# Designing a nanobody against a GIY-YIG domain protein

The target is a GIY-YIG domain-containing protein from Gammaproteobacteria. The nanobody covers a surface built from strands, an adjoining helix and nearby loops, where hydrophobic side chains lie among polar and charged ones. Every structure and binding effect described here is computed, and none is measured.

Target sequence: MKEYLMPIKLAPGVRDNNYFVYVLENPFNNTIFYIGYTGNLKDRFRSHVRKTPSSIEGKARATLIMSIHRAGEEITMTAVKSYSYRGLAMKFESTMIYEAYDRNEPLLNAPSKHLQSNLEWHLNSIPS

Starting nanobody: EVQLVESGGGLVQAGGSLRLSCVASGITSSHYAMAWYRQPPGNERDWVATIFNSVTLLADSVKGRFTVSRDNAKNTLYLQMNSLEPEDTATYYCWDFRLDIWGQGTLVTVSS

The two are predicted to dock like this:
């Protein structure tokens, strides 16, 4: 089976380490909607685009991703930092998520009181 | 064509301050993600700071001394550098996450 060419980018200076902190971007409004970490960028990207998590925030992400794809675009994954150790990646990810929510960024990471309005904000960027 | 143009570099004595600017043509989104990198003479390009919309991240070596900010109305990314040290001497570049493009760089020289 041939793998699809994936829109996965490494920010300058990100090395091939064991663990990456990454962001997902909505191409219609150029806005980040998810911050995560992974030991395998390709597997994680496939999981985001192919699976619907059981959590409420996971379903919101899946709804957005599916809507973007139905409109003829793809989400972009960018690795923004890498680490040799999982704990360091987890700490950096947590700091990014906390700061983003503190500043009211439209993330779909958590079941916050703004989850539905953040989802709607992103969906409103999609033509149709 | 979209371009990034850095400015504000120069010669400054240790302990001094400089404010760098990076003007982005043709981009007016408040959700624009950008970064500052620097390349010391004879060395690799190092990450300095990132801004994702309103979220800012700084390299440990510059925390407490540098701040990054953006004026979306002017399509301009700023790097405020305080308490400059000779080790901060480098060419400073801005980078755009979405377009994956670099500016030409602006040289900062910190003398002791």
């Amino acid at each position: 089976m041939k793998e699809y060419l994936m829109p996965i980018k490494l920010a300058p200076g990100v090395r091939d380490n064991n663990y990456f902190v990454y962001v997902l971007e909505n191409p219609f409004n150029n806005t980040i909607f998810y911050i995560g970490y992974t030991g395998n960028l390709k597997d994680r990207f496939r999981s985001h685009v192919r699976k619907t998590p059981s959590s409420i925030e996971g379903k919101a992400r899946a709804t957005l991703i599916m809507s973007i794809h139905r409109a003829g675009e793809e989400i972009t994954m960018t690795a923004v930092k890498s680490y040799s150790y999982r704990g360091l990646a987890m700490k950096f990810e947590s700091t990014m998520i906390y700061e983003a929510y503190d500043r009211n960024e439209p993330l779909l990471n958590a079941p916050s009181k703004h989850l539905q309005s953040n989802l709607e904000w992103h969906l409103n960027s999609i033509p149709s | 064509e979209v371009q990034l143009v850095e400015s504000g570099g120069g010669l400054v004595q240790a302990g001094g301050s400089l404010r760098l600017s990076c003007v982005a043509s043709g981009i007016t989104s408040s959700h624009y993600a950008m970064a500052w990198y620097r390349q010391p003479p004879g060395n690799e390009r190092d990450w300095v700071a990132t801004i994702f919309n309103s979220v800012t991240l700084l390299a440990d070596s510059v925390k407490g001394r540098f701040t990054v900010s953006r004026d979306n109305a002017k399509n301009t990314l700023y790097l405020q550098m305080n308490s400059l040290e000779p080790e901060d001497t480098a060419t400073y570049y801005c980078w755009d996450f979405r377009l994956d493009i670099w500016g030409q760089g602006t040289l900062v020289t910190v003398s002791s």

Numbering runs sequentially along each chain, without an antibody scheme. The binder starts with CDR2 against the target's I32, V80 and the helix bearing F92 and M96, and CDR3 near the target's K9, A11 and P12. Each round makes several binder substitutions together and is compared with the baseline, the best design so far.

## Round 1

With Y32E + N53D + R98K, predicted binding is weaker. No reliable pose emerges, so only the old contacts can guide us. In CDR2, N53 hydrogen-bonds to the target's E105, which an aspartate might repel. The substitutions also replace CDR3's R98, bonded to the target's N30, and CDR1's Y32, which grazes it.

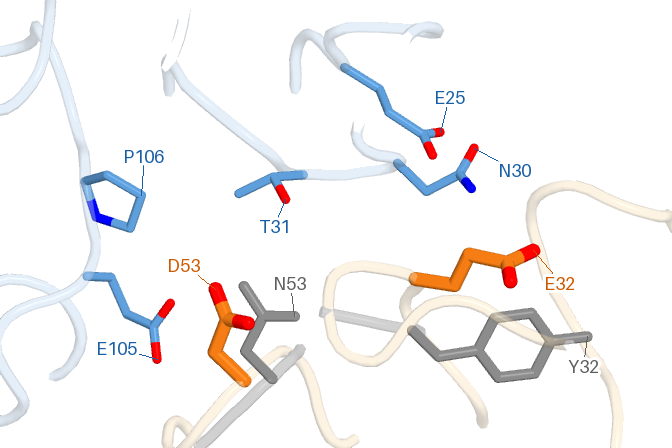
N53D and Y32E on the earlier pose near target E25, N30 and E105, with old side chains gray, new ones orange and target residues blue. In every panel, a dashed line is a polar contact in that particular model; only those that persist from model to model count as bonds in the text.

## Round 2

F52V + S54T + D100E is predicted to improve binding greatly and becomes the baseline. The smaller V52 keeps the target's I32 and M96 but releases V80, while T54 keeps its bonds to E105 but leaves R103. In CDR3, E100 forms a salt bridge with the target's K9, plausibly because glutamate reaches farther than aspartate. The binder's Y32 also gains contacts, and the credit cannot be divided.

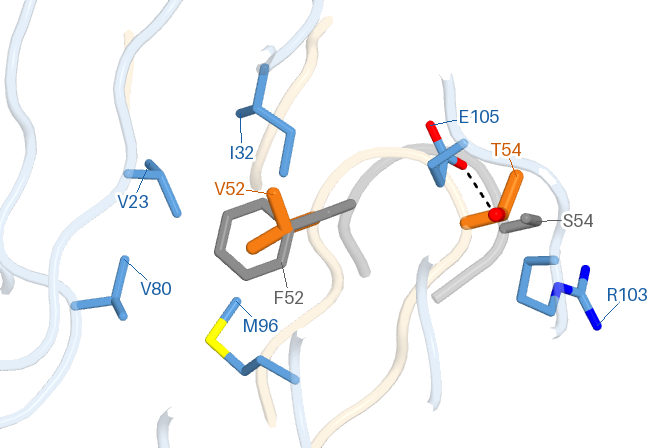
F52V and S54T beside target I32, V80, M96 and E105.

## Round 3

Predicted affinity rises with H31N + N53G + V55W, which is carried forward. The pose shifts. Where V55 touched the target's E99 and A100, the broad tryptophan ring covers V23, I32, M96 and E105, probably burying more hydrophobic surface. G53 gives up asparagine's bond to the target's E105, but the binder's T54 now pairs backbone to backbone with the target's N30. In CDR1, N31 also hydrogen-bonds to that residue.

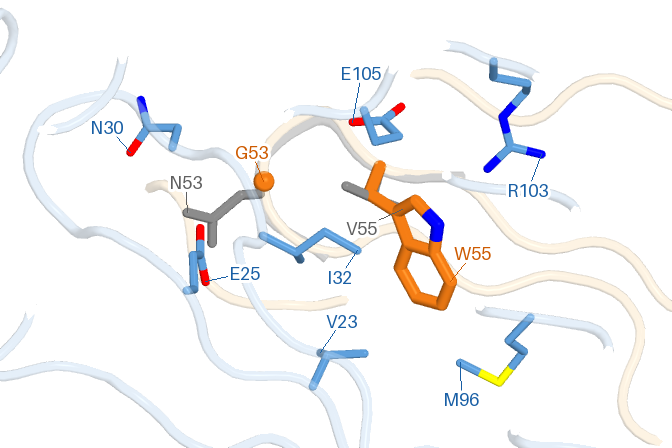
V55W and N53G near target V23, N30, I32 and M96, with the old binder laid onto the new pose.

## Round 4

T50R + V52L + T54Y is far inferior by the score, and yields no dependable pose. All three CDR2 side chains grow. In the baseline, V52 fits against the target's V23 and I32, T54 bonds to N30 and T50 skims V80, so crowding is a possible cause.

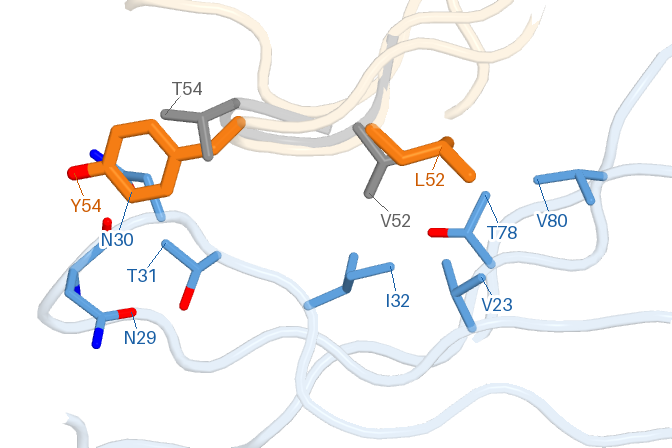
V52L and T54Y on the earlier pose beside target V23, N30 and I32.

## Round 5

For G53E + W55I + L57I, predicted affinity falls sharply. The complex cannot be modelled with confidence. Isoleucine is unlikely to span W55's patch, and at 57 it changes the shape resting on the target's F92 and M96. E53 may also bring negative charge close to the target's E25.

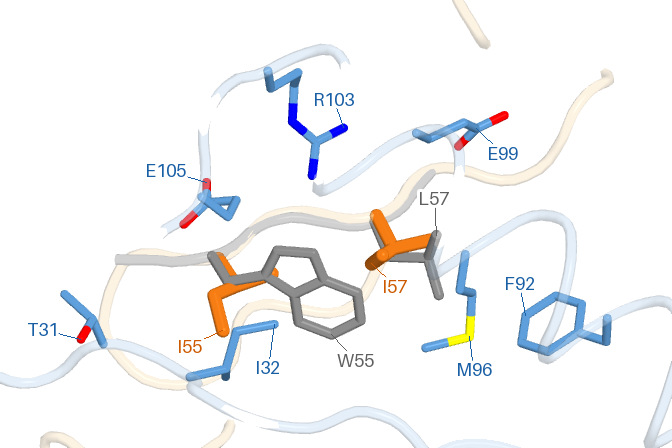
W55I and L57I on the earlier pose near target I32, F92 and M96.

## Round 6

W55N + T56W + W95Y is predicted to impair binding severely, leaving the pose uncertain. A small polar asparagine seems a poor cover for the target's V23, I32 and M96. The variant also adds bulk at 56, beside the target's R103, and replaces CDR3's W95, which hydrogen-bonds to the backbone of the target's L10.

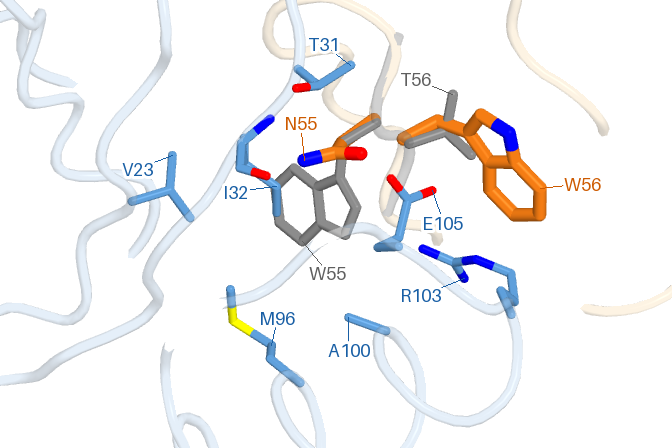
W55N and T56W on the earlier pose near target I32, M96 and R103.

## Round 7

With Y32G + T56Y + L57V, predicted binding is stronger, giving a new baseline. Y56 retains the backbone hydrogen bond to the target's R103 and adds packing against it, a pairing that suits an aromatic ring and arginine. The shorter V57 keeps the target's M96 but leaves F92, which framework W47 now touches. G32 sacrifices only a glancing contact with the target's K9.

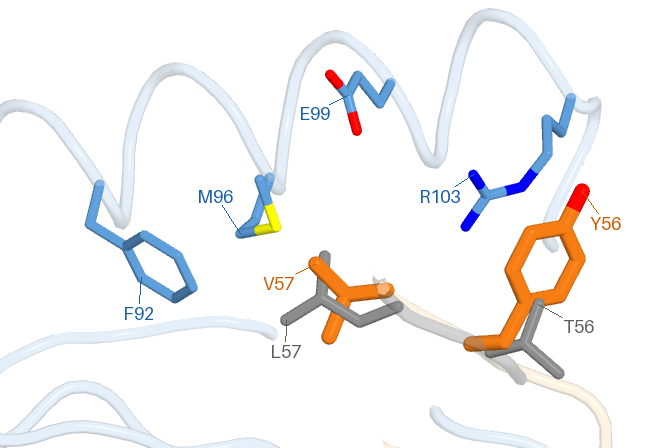
L57V and T56Y beside target F92, M96 and R103.

## Round 8

Predicted affinity drops steeply with G53N + W55Y + W95I. The pose shifts, and Y55 meets the target's F92 instead of tryptophan's broad patch, while N53 makes only faint contacts. I95 loses the target's L10 and P12; isoleucine has no side-chain donor to replace the indole NH.

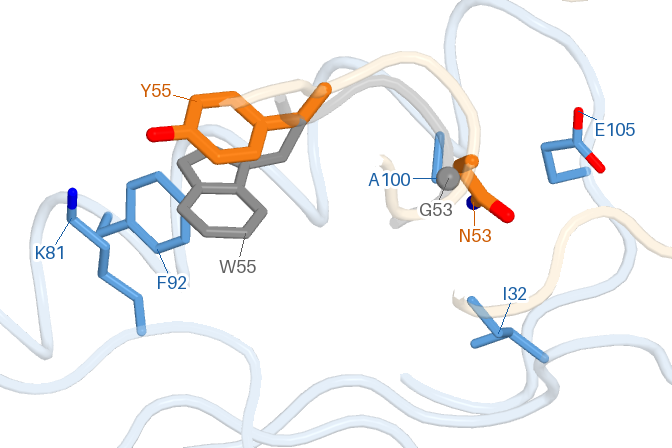
W55Y and G53N near target I32, F92 and E105, with the old binder laid onto the new pose.

## Round 9

T50I + V52Y + Y56F makes predicted binding much weaker. I50 still only brushes the target's V80, and Y52 still meets V23 and I32. F56 packs against the target's R103 but loses the backbone bond. The binder's T54 and W55 also lose the target's N30 and V23, respectively, suggesting that the added bulk disturbs CDR2.

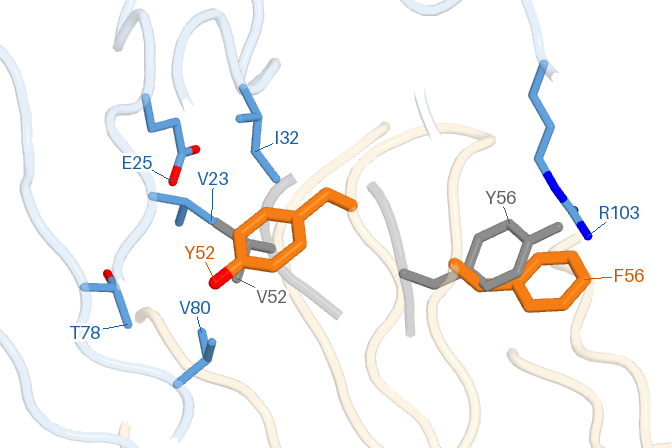
V52Y and Y56F beside target V23, I32 and R103.

## Round 10

G53R + Y56P + F97T is predicted to impair binding greatly. In a shifted pose, R53 gains a salt bridge with the target's E105 but sits near the like-charged R103, which P56 no longer holds. In CDR3, F97 lay against the target's K9, L10, A11 and T78, a stretch that threonine hardly reaches.

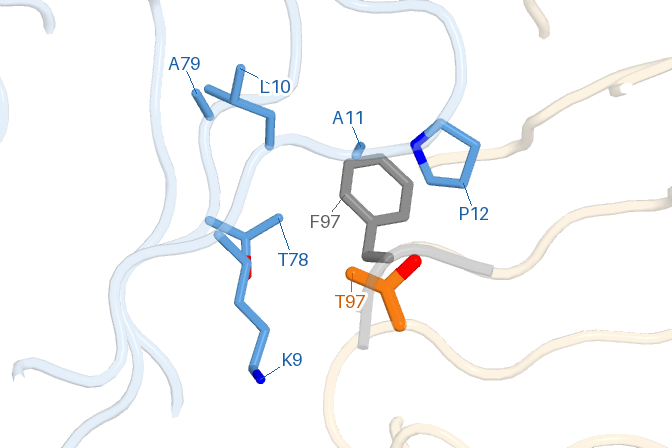
F97T beside target K9, L10, A11 and T78.

## Round 11

Under V52A + G53A + T54R, predicted affinity falls a long way. The binder moves, and both alanines make only marginal contacts, with A52 giving up valine's packing on the target's V23 and I32. R54 trades the target's N30 for bonds to N104 and E105. These apparently cannot offset the lost packing, which includes W55's hold on the same hydrophobic pair.

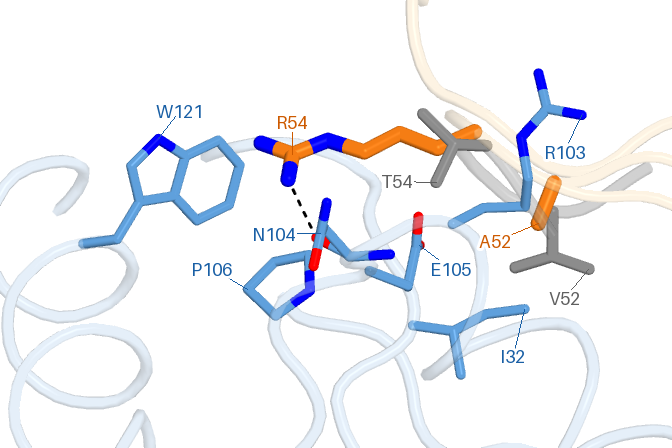
T54R and V52A near target I32, N104 and E105, with the old binder laid onto the new pose.

## Round 12

By the score, A33H + W95E + F97Y is much inferior. In CDR1, H33 gains a hydrogen bond to the target's E25, but the pose shifts. E95 loses the bond to the target's L10 and scarcely meets P12, whose nonpolar ring offers a carboxylate little. Y97 moves off the target's K9, L10 and T78 to lie on A11 and P12.

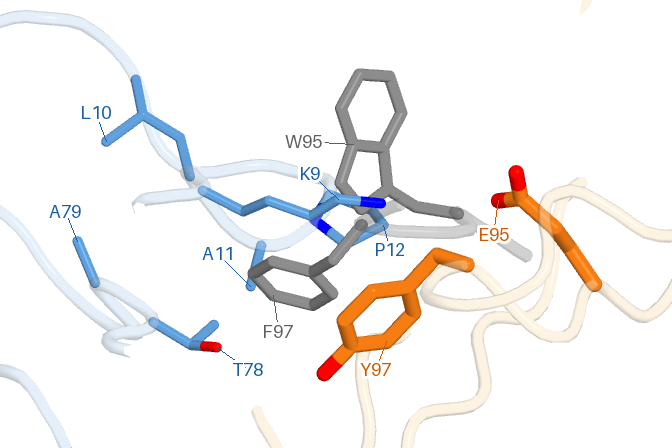
F97Y and W95E beside target K9, L10, A11 and P12.

## Round 13

Predicted binding is far weaker with A33S + T50Y + T54S. S33 hydrogen-bonds to the target's E25 and Y50 packs against V80, while S54 exchanges the backbone pairing with N30 for a bond to E105. That exchange may matter, but these largely favorable-looking contacts do not explain so large a drop.

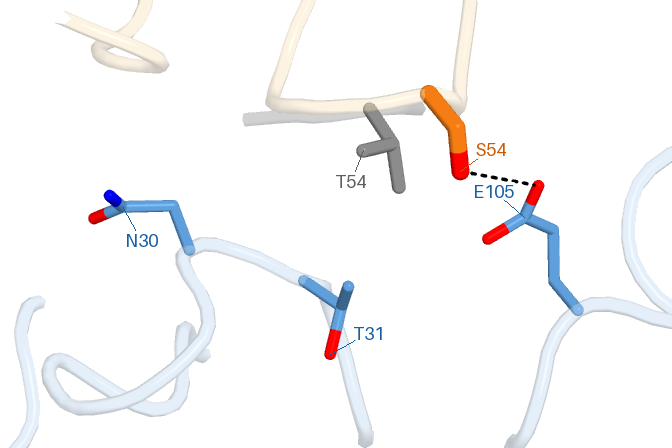
T54S beside target N30, T31 and E105.

## Round 14

T50I + G53T + T54P lowers predicted affinity sharply, and no trustworthy pose results. Glycine permits backbone angles that threonine resists, and proline is rigid and lacks an amide hydrogen. Together they may distort the CDR2 turn that meets the target's N30.

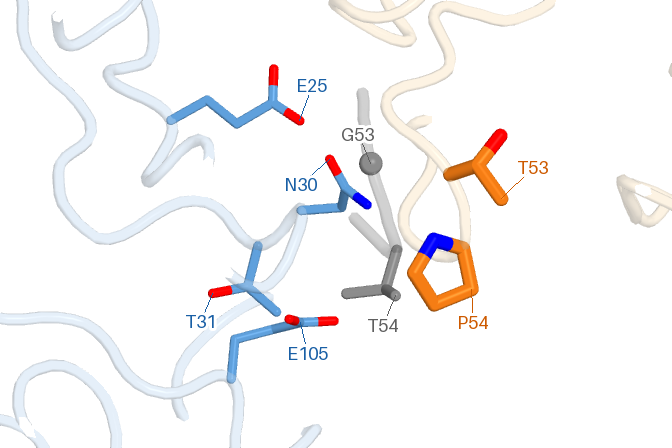
T54P and G53T on the earlier pose near target E25, N30 and E105.

## Round 15

G53N + Y56T + V57I is predicted to impair binding heavily, with no clear placement of the binder. It removes the flexible glycine and the ring on the target's R103, and enlarges the side chain on M96. Both N53 and T56 occur in earlier baselines, so their effects probably depend on their neighbors.

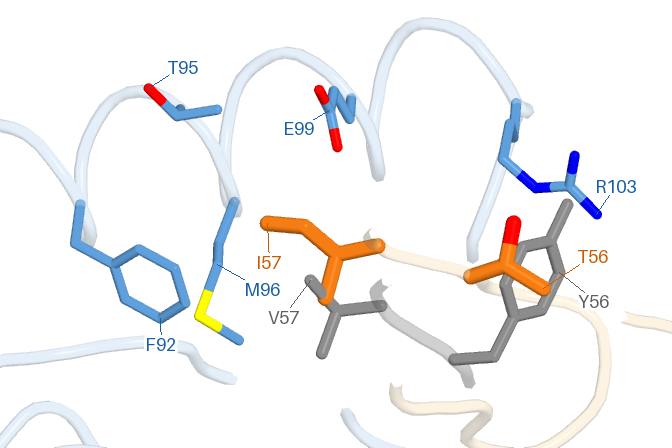
V57I and Y56T on the earlier pose near target M96 and R103.

## Round 16

With A33E + V57F + W95L, predicted binding is much weaker. The pose shifts, and E33 sits by the target's like-charged E25. F57 leaves the target's M96 for V80, K81 and F92, while the binder's W47 loses the latter two. L95 drops the bond to the target's L10 and only grazes P12.

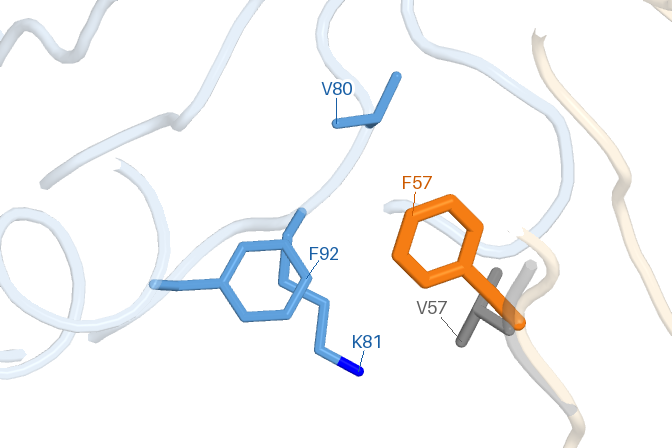
V57F near target V80, K81 and F92, with the old binder laid onto the new pose.

## The best design

The round 7 design is the best overall, with a confidently modelled interface and far stronger predicted binding than the start. It combines the substitutions of rounds 2, 3 and 7, although the contacts first made by its N31 and E100 are not among the final steady ones.

Final nanobody: EVQLVESGGGLVQAGGSLRLSCVASGITSSNGAMAWYRQPPGNERDWVATIVGTWYVLADSVKGRFTVSRDNAKNTLYLQMNSLEPEDTATYYCWDFRLEIWGQGTLVTVSS

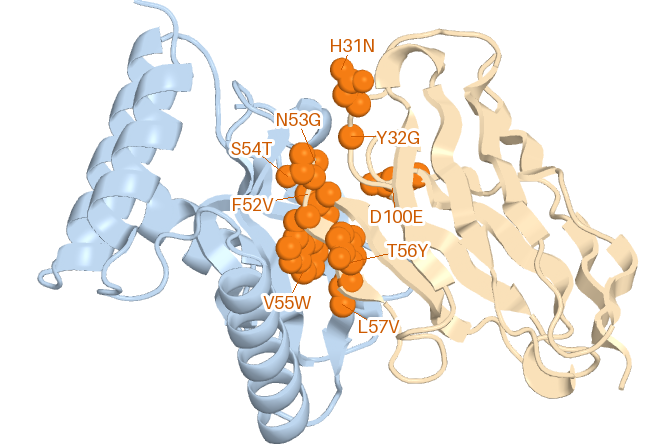
The final complex, with the target pale blue, the binder pale orange and side chains that differ from the start as orange spheres.

## What this target wants

Since no substitution is tested alone, these preferences are inferences. In CDR2, the predictions favor a broad aromatic W55 over the target's V23, I32, V80, M96 and E105, with compact valines at 52 and 57 sharing that surface. They favor flexible G53, T54 paired with the backbone of the target's N30, and Y56 against its R103.

In CDR3, they favor W95, which bonds to the target's L10 backbone and packs on P12, and F97 against the target's K9 to A11 and T78. The framework contributes too: Y37 and W102 meet the target's P12, W47 meets K81 and F92, and K63 forms a salt bridge with E99.

The predictions disfavor shrinking the aromatic anchors, adding bulk at binder positions 50, 52 or 53, putting proline in CDR2, and placing acids near the target's E25 or E105. A new hydrogen bond or salt bridge does not appear to repay the loss of the central packing.